# How side-chain changes shaped a minibinder against NrdI

The starting design was a 64-residue minibinder with three helices, modelled against the protein NrdI.

Target sequence: MQAHNLVYFSSVSENTHRFVQKLGVPAMRIPLHSRIEVSDPYVLVLPTYGGGRTAPDLQAGGYVPKQVIAFLNNEYNRALICGVVAAGNTNFGAEFCYAGDVVARKCGVPYLYRFELMGTEDDVTAVRAGLANLWKEH

Starting binder: SREEKIELIRLFREAYRRLKEENPEKFEKYFAPPGAKDPGKAESGFSLPFVAYAKLLKEARKQL

The two are predicted to dock like this:
Amino acid sequence: MQAHNLVYFSSVSENTHRFVQKLGVPAMRIPLHSRIEVSDPYVLVLPTYGGGRTAPDLQAGGYVPKQVIAFLNNEYNRALICGVVAAGNTNFGAEFCYAGDVVARKCGVPYLYRFELMGTEDDVTAVRAGLANLWKEH
Amino acid sequence: SREEKIELIRLFREAYRRLKEENPEKFEKYFAPPGAKDPGKAESGFSLPFVAYAKLLKEARKQL
């Protein structure tokens, strides 16, 4: 069985961290205050932050955590992303999990899965099985 | 090697981009984001995106 390469960011709420822990696969966490560089292809898991409706934001972004933006601005990290999984809150309406859309578009990778908050057991089972299936082909 | 891994992902992302540009209906069928509003659709979309991704990655690997 090939190793599962997963990189994720999680806020102080730890919701995304709990989801990734439930997956039970090897994963690297993007730190809150420092930078990391990866050496292997990976799927990125990230939460979605507030959007344009809560701020008349003249600055780009707002949906993708700044730590994830910094991580993806490293050319080596950018070169190895294979896909994205996003967490969100249905209170965002049409912008639910929009960080996944942003990352998928900017990096040219598939948007693989989205879930609410820390996910259900069904979400964990689905993503775990999908990742195993994906890495079998590496 | 790290260089081979980067080249594999480059080839994969190029195949993904071509599918989106050249066959947008097939692209939407396989790669529409899974719907959190529809858990049954999310499970279906989960299977389709991961399976389609694995096929594109396998084809990219052959070009190395």
């Amino acid at each position: 069985m090939q190793a599962h390469n997963l990189v994720y960011f999680s806020s102080v709420s730890e919701n995304t961290h709990r989801f990734v822990q439930k997956l039970g696969v090897p994963a690297m966490r993007i730190p809150l205050h420092s930078r990391i560089e990866v050496s292997d292809p990976y799927v990125l898991v990230l939460p979605t932050y507030g959007g344009g409706r809560t701020a008349p934001d003249l600055q780009a972004g707002g949906y993708v955590p700044k730590q994830v933006i910094a991580f993806l601005n490293n050319e080596y990290n950018r070169a190895l992303i294979c896909g994205v999984v996003a967490a969100g809150n249905t209170n965002f309406g049409a912008e639910f999990c929009y960080a996944g859309d942003v990352v998928a578009r900017k990096c040219g990778v598939p948007y693989l899965y989205r879930f609410e908050l820390m996910g259900t057991e069904d979400d964990v089972t689905a993503v775990r099985a999908g990742l195993a299936n994906l890495w079998k082909e590496h | 090697s790290r260089e081979e891994k980067i080249e594999l992902i480059r080839l994969f992302r190029e195949a993904y981009r071509r599918l989106k540009e050249e066959n947008p209906e097939k692209f939407e069928k396989y790669f529409a984001p899974p719907g959190a509003k529809d858990p049954g659709k999310a499970e279906s979309g989960f299977s389709l995106p991961f399976v389609a991704y694995a096929k594109l990655l396998k084809e990219a690997r052959k070009q190395l």

The binder's first helix lay across target Pro41, Ala79, Leu80 and the loop around Pro110. Its third helix covered target Leu112 and the helix carrying Gly130 and Leu134. All structures and binding changes described here are a computational model's predictions, not experimental observations. Each round began from the best design so far, called the template.

## 1. Tyrosine 16 to arginine

Binder Tyr16, in the first helix, rested on target Gly108, Val109 and Pro110 and hydrogen-bonded to the Val109 backbone. Arginine scored level with the template and was not kept. It still lay against Val109 and Pro110, suggesting that neither the ring nor its hydrogen bond was essential.

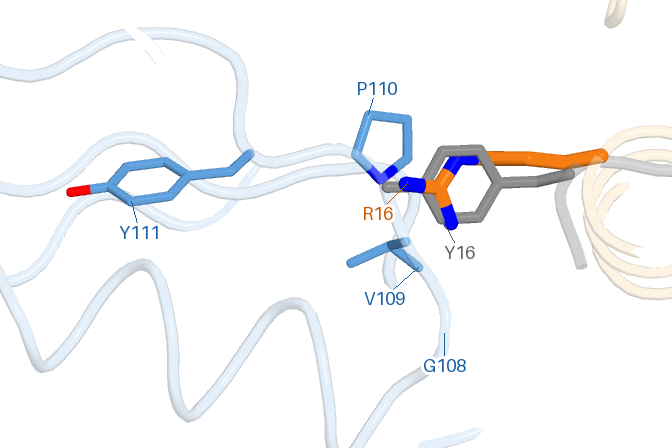
Tyrosine 16 to arginine near target Gly108, Val109 and Pro110, with the old side chain gray, the new one orange and target residues blue. These views use one predicted model apiece and draw its polar contacts as dashes; the description keeps to bonds found in a majority of the models.

## 2. Arginine 13 to glutamate and tyrosine 16 to phenylalanine

Binder Arg13 hydrogen-bonded to the backbone of target Arg78 and Cys107 and, like Tyr16, touched Val109. The pair scored far below the template, and the variant could not be placed reliably. Glutamate cannot donate hydrogen bonds to backbone carbonyls, which makes it the likelier cause, but neither mutation was tested alone.

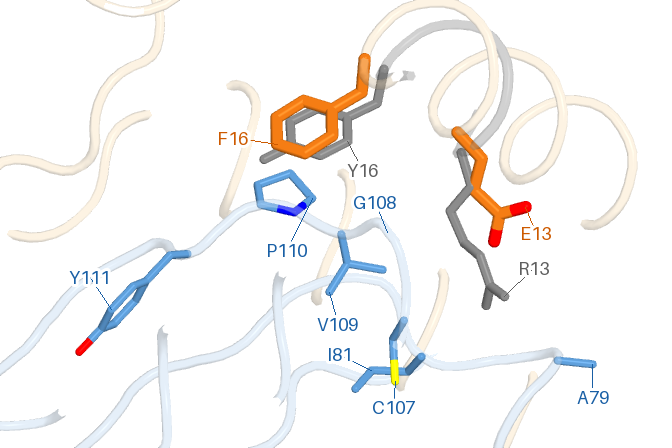
Arginine 13 to glutamate and tyrosine 16 to phenylalanine, overlaid on the earlier pose near target Cys107, Val109 and Pro110.

## 3. Tyrosine 53 to leucine

From the third helix, binder Tyr53 contacted target Cys82, Pro110, Leu112 and Leu134. Leucine scored far above the template and replaced it. Leu53 retained Leu112 and Leu134, while binder Ala54 reached Leu134 and the binder's Gly35 backbone hydrogen-bonded to target Arg114. A smaller, wholly nonpolar side chain probably let the helix settle more comfortably on this hydrophobic patch.

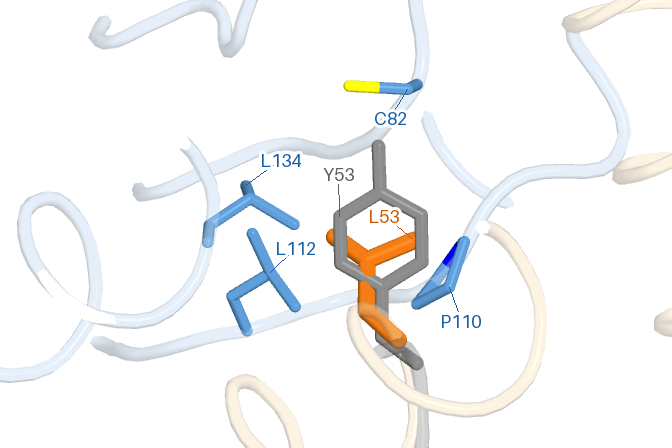
Tyrosine 53 to leucine among target Cys82, Pro110, Leu112 and Leu134.

## 4. Leucine 57 to serine

One turn along, binder Leu57 leaned on target Leu134. Serine was expected to hurt binding, so leucine stayed. Ser57 made no lasting target contact, presumably being too short and polar to cover that surface.

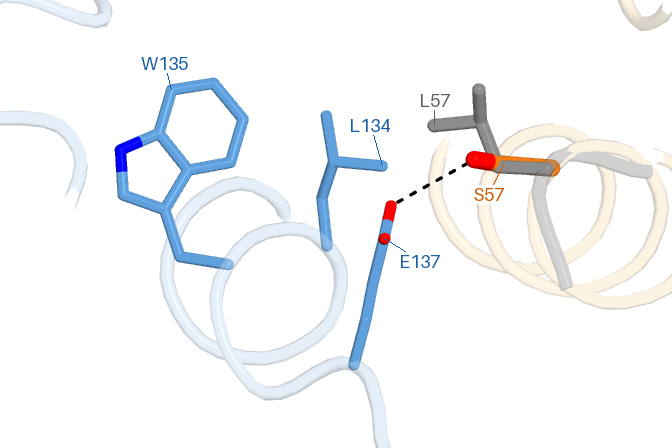
Leucine 57 to serine beside target Leu134 and Trp135.

## 5. Lysine 5 to aspartate

Binder Lys5, in the first helix, formed a salt bridge with target Asp40 and touched Pro41. The aspartate variant scored above the template and was carried forward. Asp5 still touched Pro41 but put a negative charge near Asp40, so its own contacts did not explain the gain. A small adjustment nearby may have contributed, since binder Arg2 now reached target Leu80 and the Val38 backbone.

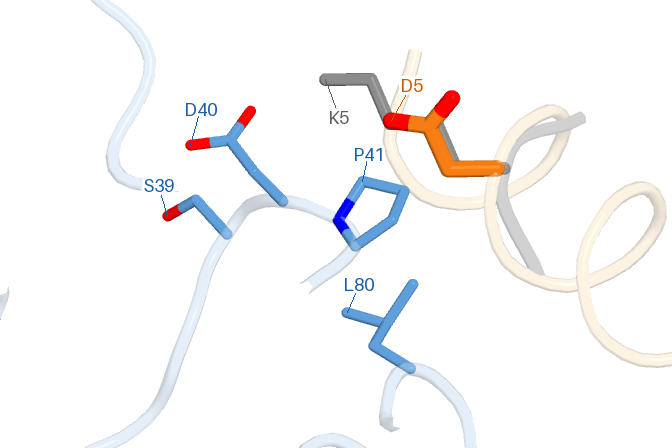
Lysine 5 to aspartate next to target Asp40 and Pro41.

## 6. Arginine 2 to lysine and proline 34 to histidine

Binder Arg2 paired with target Glu37, hydrogen-bonded to the Val38 backbone and lay against Tyr76 and Leu80. Pro34, in a binder loop, grazed target Arg114. Together the mutations made no appreciable difference, and the template stood. Lys2 retained only Glu37 and Tyr76, while His34 bonded to Arg114 backbone to backbone, an interaction that does not use the histidine ring.

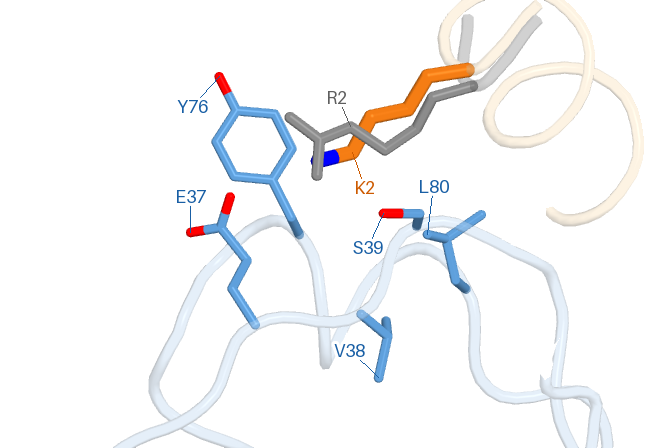
Arginine 2 to lysine near target Glu37, Val38, Tyr76 and Leu80.

## 7. Phenylalanine 12 to isoleucine and glycine 40 to tryptophan

Binder Phe12 sat against target Cys82 and Pro110, whereas the binder's loop residue Gly40 had no regular partner. This variant scored about even with the template and was set aside. Neither new side chain engaged the target steadily, which suggested that the Phe12 contacts were dispensable.

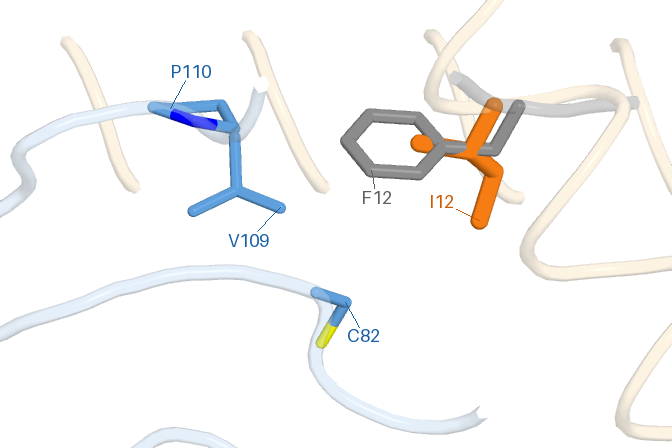
Phenylalanine 12 to isoleucine near target Cys82 and Pro110.

## 8. Phenylalanine 31 to glutamate

Phe31, in the binder's second helix, rested on target Pro110. With glutamate there, the design scored below the template. Glu31 found no stable contact. Aromatic rings pack well against proline, and losing that nonpolar cover was the likely cost.

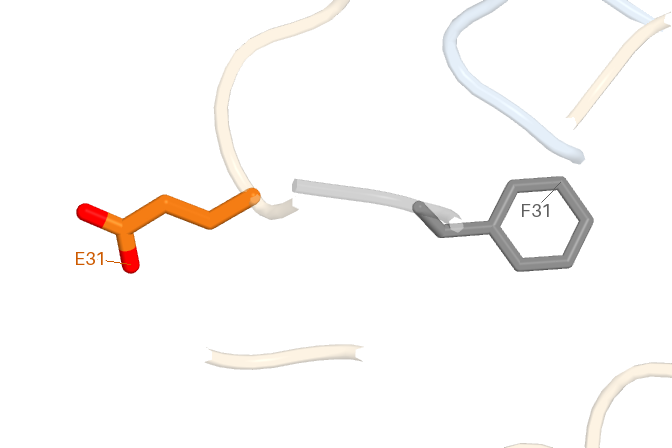
Phenylalanine 31 to glutamate, with the old binder overlaid on the new pose and no target residue close enough to draw.

## 9. Isoleucine 9 to leucine

In the first helix, binder Ile9 touched target Pro41 and Leu80. Leucine was expected neither to help nor to hurt, and was not adopted. It kept both partners and added Cys82, while binder Arg13 moved its hydrogen bonding to the target's Ala79 backbone. Either hydrophobic shape seemed to fit.

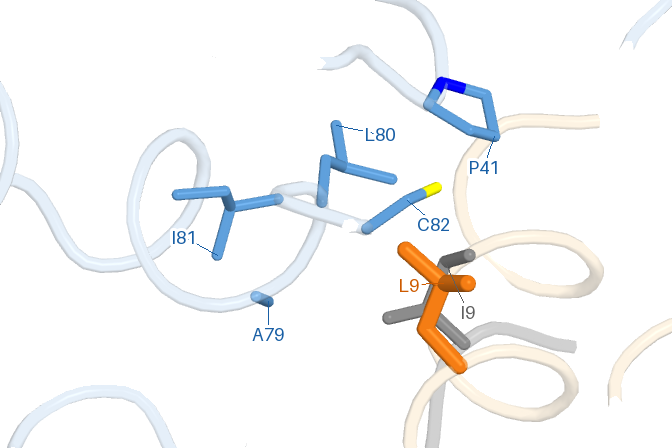
Isoleucine 9 to leucine among target Pro41, Leu80 and Cys82.

## 10. Lysine 41 to histidine

Binder Lys41 sat in a loop without a persistent target contact. Histidine scored much the same, leaving the template unchanged. It had no steady partner either, as would be expected outside the interface.

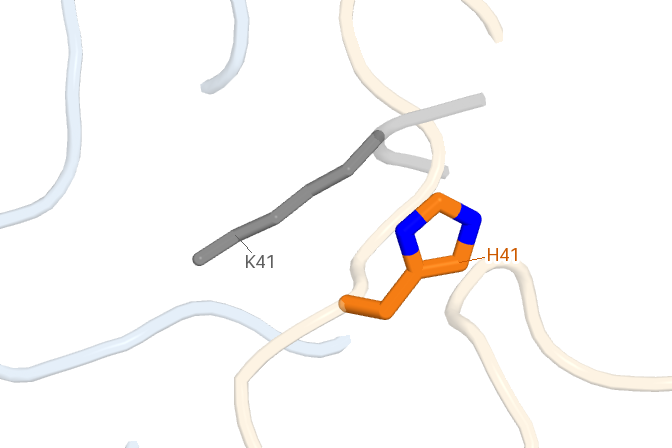
Lysine 41 to histidine, with the old binder overlaid on the new pose and no target residue near enough to show.

## 11. Leucine 53 to tryptophan

In the template, binder Leu53 nestled against target Cys82, Leu112 and Leu134. Tryptophan scored far below it. Yet Trp53 kept those partners, added target Val43, Pro110 and Trp135, and hydrogen-bonded to the Cys82 backbone. Since tyrosine had also fared much worse than leucine, a bulky ring probably crowded this site, however much surface it touched.

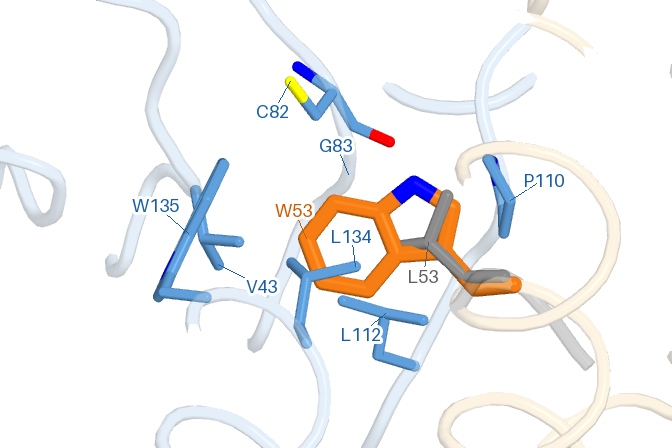
Leucine 53 to tryptophan among target Val43, Cys82, Pro110, Leu112, Leu134 and Trp135.

## 12. Arginine 2 to lysine

This round changed binder Arg2 alone, where it met target Glu37, Val38, Tyr76 and Leu80. The result was roughly a tie, and arginine stayed. Lys2 held on to Tyr76 and the Val38 backbone but lost Leu80 and the Glu37 salt bridge. Lysine had kept that bridge in round 6 with a similar outcome, so it apparently mattered little.

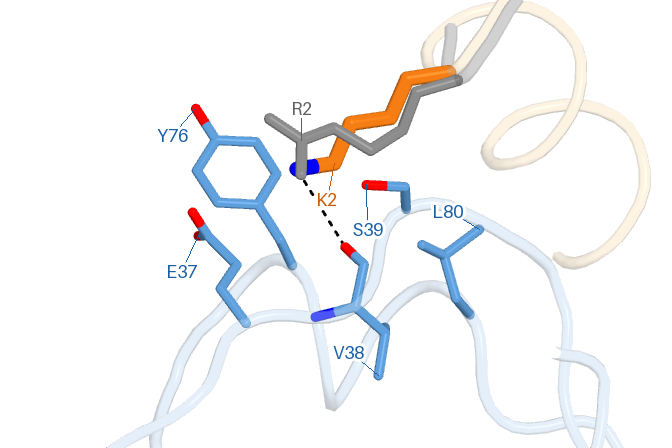
Arginine 2 to lysine beside target Glu37, Val38 and Tyr76.

## 13. Phenylalanine 12 to leucine and proline 49 to serine

Binder Phe12 contacted target Cys82 and Pro110, and Pro49, in the binder's third helix, touched target Leu112. The pair scored on a par with the template and was not retained. Leu12 kept Cys82, and Ser49 stayed on Leu112 and hydrogen-bonded to its backbone. Binder Ser47 lost its own bond to that backbone, so one may simply have replaced the other.

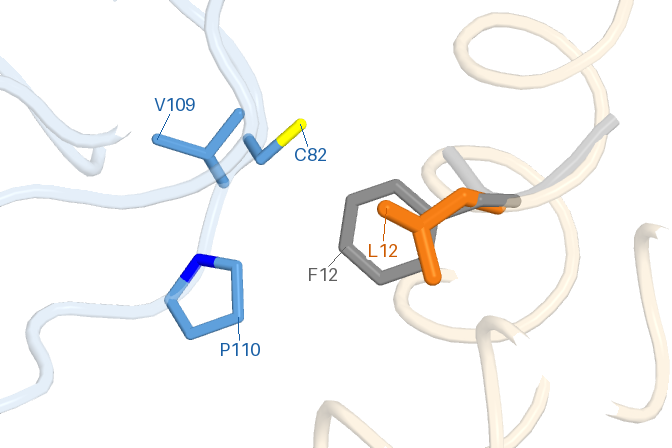
Phenylalanine 12 to leucine beside target Cys82 and Pro110.

## 14. Arginine 13 to lysine and phenylalanine 46 to isoleucine

Binder Arg13 hydrogen-bonded to the backbone of target Arg78 and Ile81 and touched Val109. Phe46, in a binder loop, only brushed target Tyr113 and Ala126. The combination was expected to help and became the template.

Lys13 kept the Arg78 bond and lay along Ile81 and Val109, while Ile46 settled on target Ala129 and Asn133. Binder Leu57 also reached target Trp135. Firmer loop packing with a donor preserved at position 13 could explain the gain, though neither mutation can be credited separately.

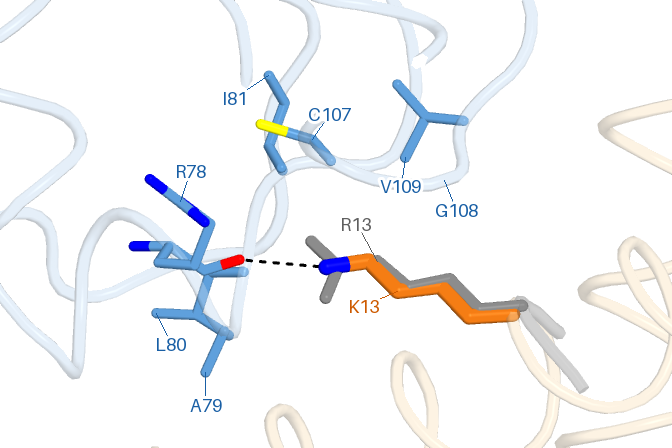
Arginine 13 to lysine near target Arg78, Ile81 and Val109.

## 15. Tyrosine 16 to tryptophan and phenylalanine 50 to tyrosine

Binder Tyr16 covered target Gly108 through Pro110, while binder Phe50, in the third helix, fitted among target Leu112, Val127, Gly130 and Leu131. Enlarging both was expected to hurt badly. Trp16 lost Gly108, Tyr50 lost Val127, and binder Phe31 came off Pro110. A hydroxyl in a nonpolar pocket, extra bulk on the target loop, or both could have been responsible.

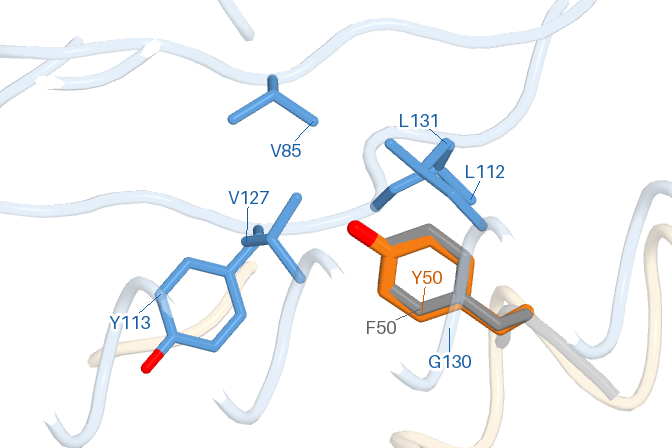
Phenylalanine 50 to tyrosine among target Leu112, Val127, Gly130 and Leu131.

## 16. Phenylalanine 50 to asparagine

Here binder Phe50 alone was changed, in its pocket of target Leu112, Val127, Gly130 and Leu131. Asparagine scored far below the template. The binder shifted, and Asn50 touched only target Gly130 and Asn133. A small polar amide was probably a poor substitute for the ring against those hydrophobic walls.

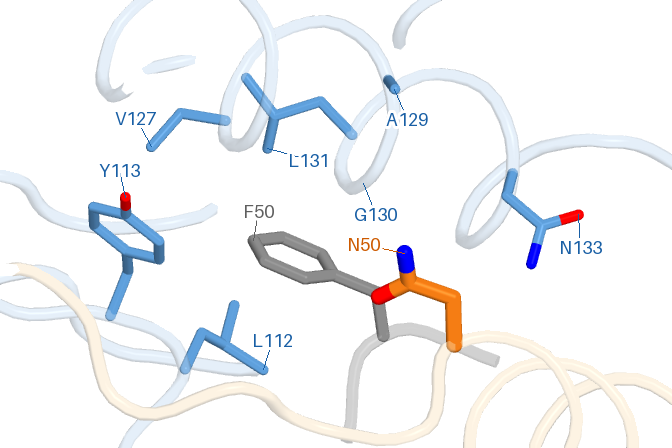
Phenylalanine 50 to asparagine near target Leu112, Gly130 and Asn133.

## 17. Phenylalanine 50 to leucine

Leucine next replaced the same ring, which spanned from target Leu112 to Val127, Gly130 and Leu131. The variant scored below the template, though less severely than asparagine. Leu50 held Leu112 and Gly130 but missed Val127 and Leu131, suggesting that the pocket rewarded reach as well as nonpolar character.

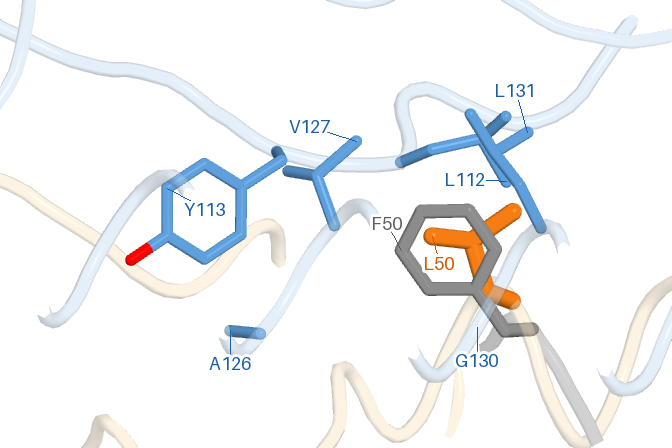
Phenylalanine 50 to leucine among target Leu112, Val127, Gly130 and Leu131.

## 18. Aspartate 5 to lysine

Binder Asp5 touched target Pro41 and sat close to the like-charged Asp40. Restoring lysine was expected to hurt, so aspartate remained. The salt bridge to Asp40 returned, while binder Leu57 lost target Leu134 and Trp135. The result agreed with round 5, and local charge pairing again failed to explain it.

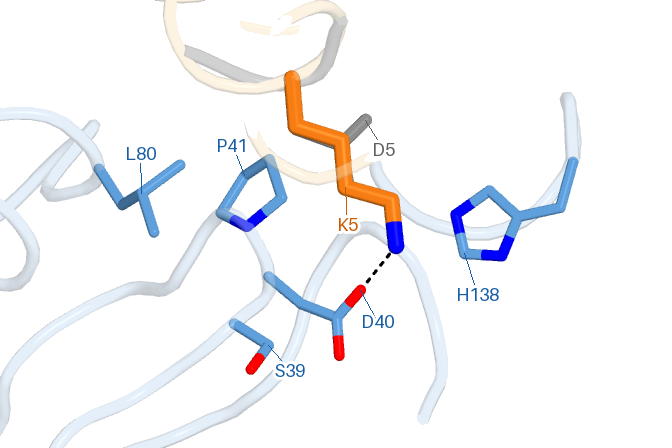
Aspartate 5 to lysine beside target Asp40 and Pro41.

## The final design

The best design came from round 14: SREEDIELIRLFKEAYRRLKEENPEKFEKYFAPPGAKDPGKAESGISLPFVALAKLLKEARKQL

It scored far above the start, with a confidently predicted interface. It carried lysine 5 to aspartate, arginine 13 to lysine, phenylalanine 46 to isoleucine and tyrosine 53 to leucine.

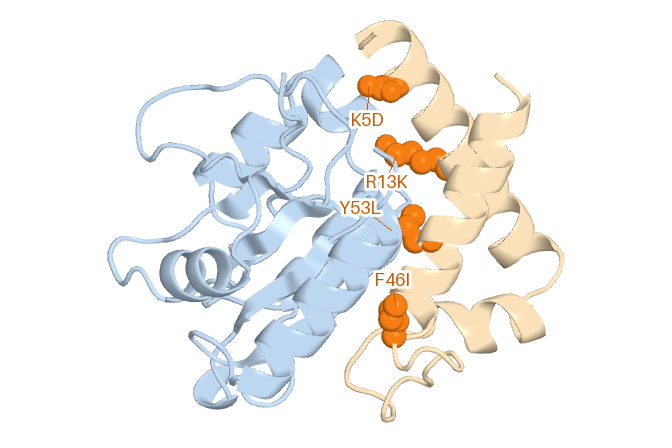
The final complex, with the target pale blue, the binder pale orange and side chains that differ from the start as orange spheres.

## What NrdI wants from a binder

The predictions favored closely fitted nonpolar side chains on the binder's third helix: phenylalanine at 50 for the target pocket between Leu112 and Leu131, and leucines at 53 and 57 over target Leu134. They also favored binder Phe31 against target Pro110.

On the first helix, isoleucine or leucine suited position 9, and aspartate outscored lysine at 5 despite the target's neighboring acid. Lysine at 13, donating a hydrogen bond to the target backbone, was favored together with isoleucine at loop position 46. Binder positions 2, 12, 34, 40, 41 and 49 tolerated the mutations tried, and 16 accepted arginine.

The predictions argued against large aromatics at 53, smaller or polar residues at 50, serine at 57 and glutamate at 31. Glutamate at 13 with phenylalanine at 16, and tryptophan at 16 with tyrosine at 50, were strongly disfavored as pairs. Overall, matching side-chain size to the target's hydrophobic surface appeared to count for more than adding contacts or salt bridges.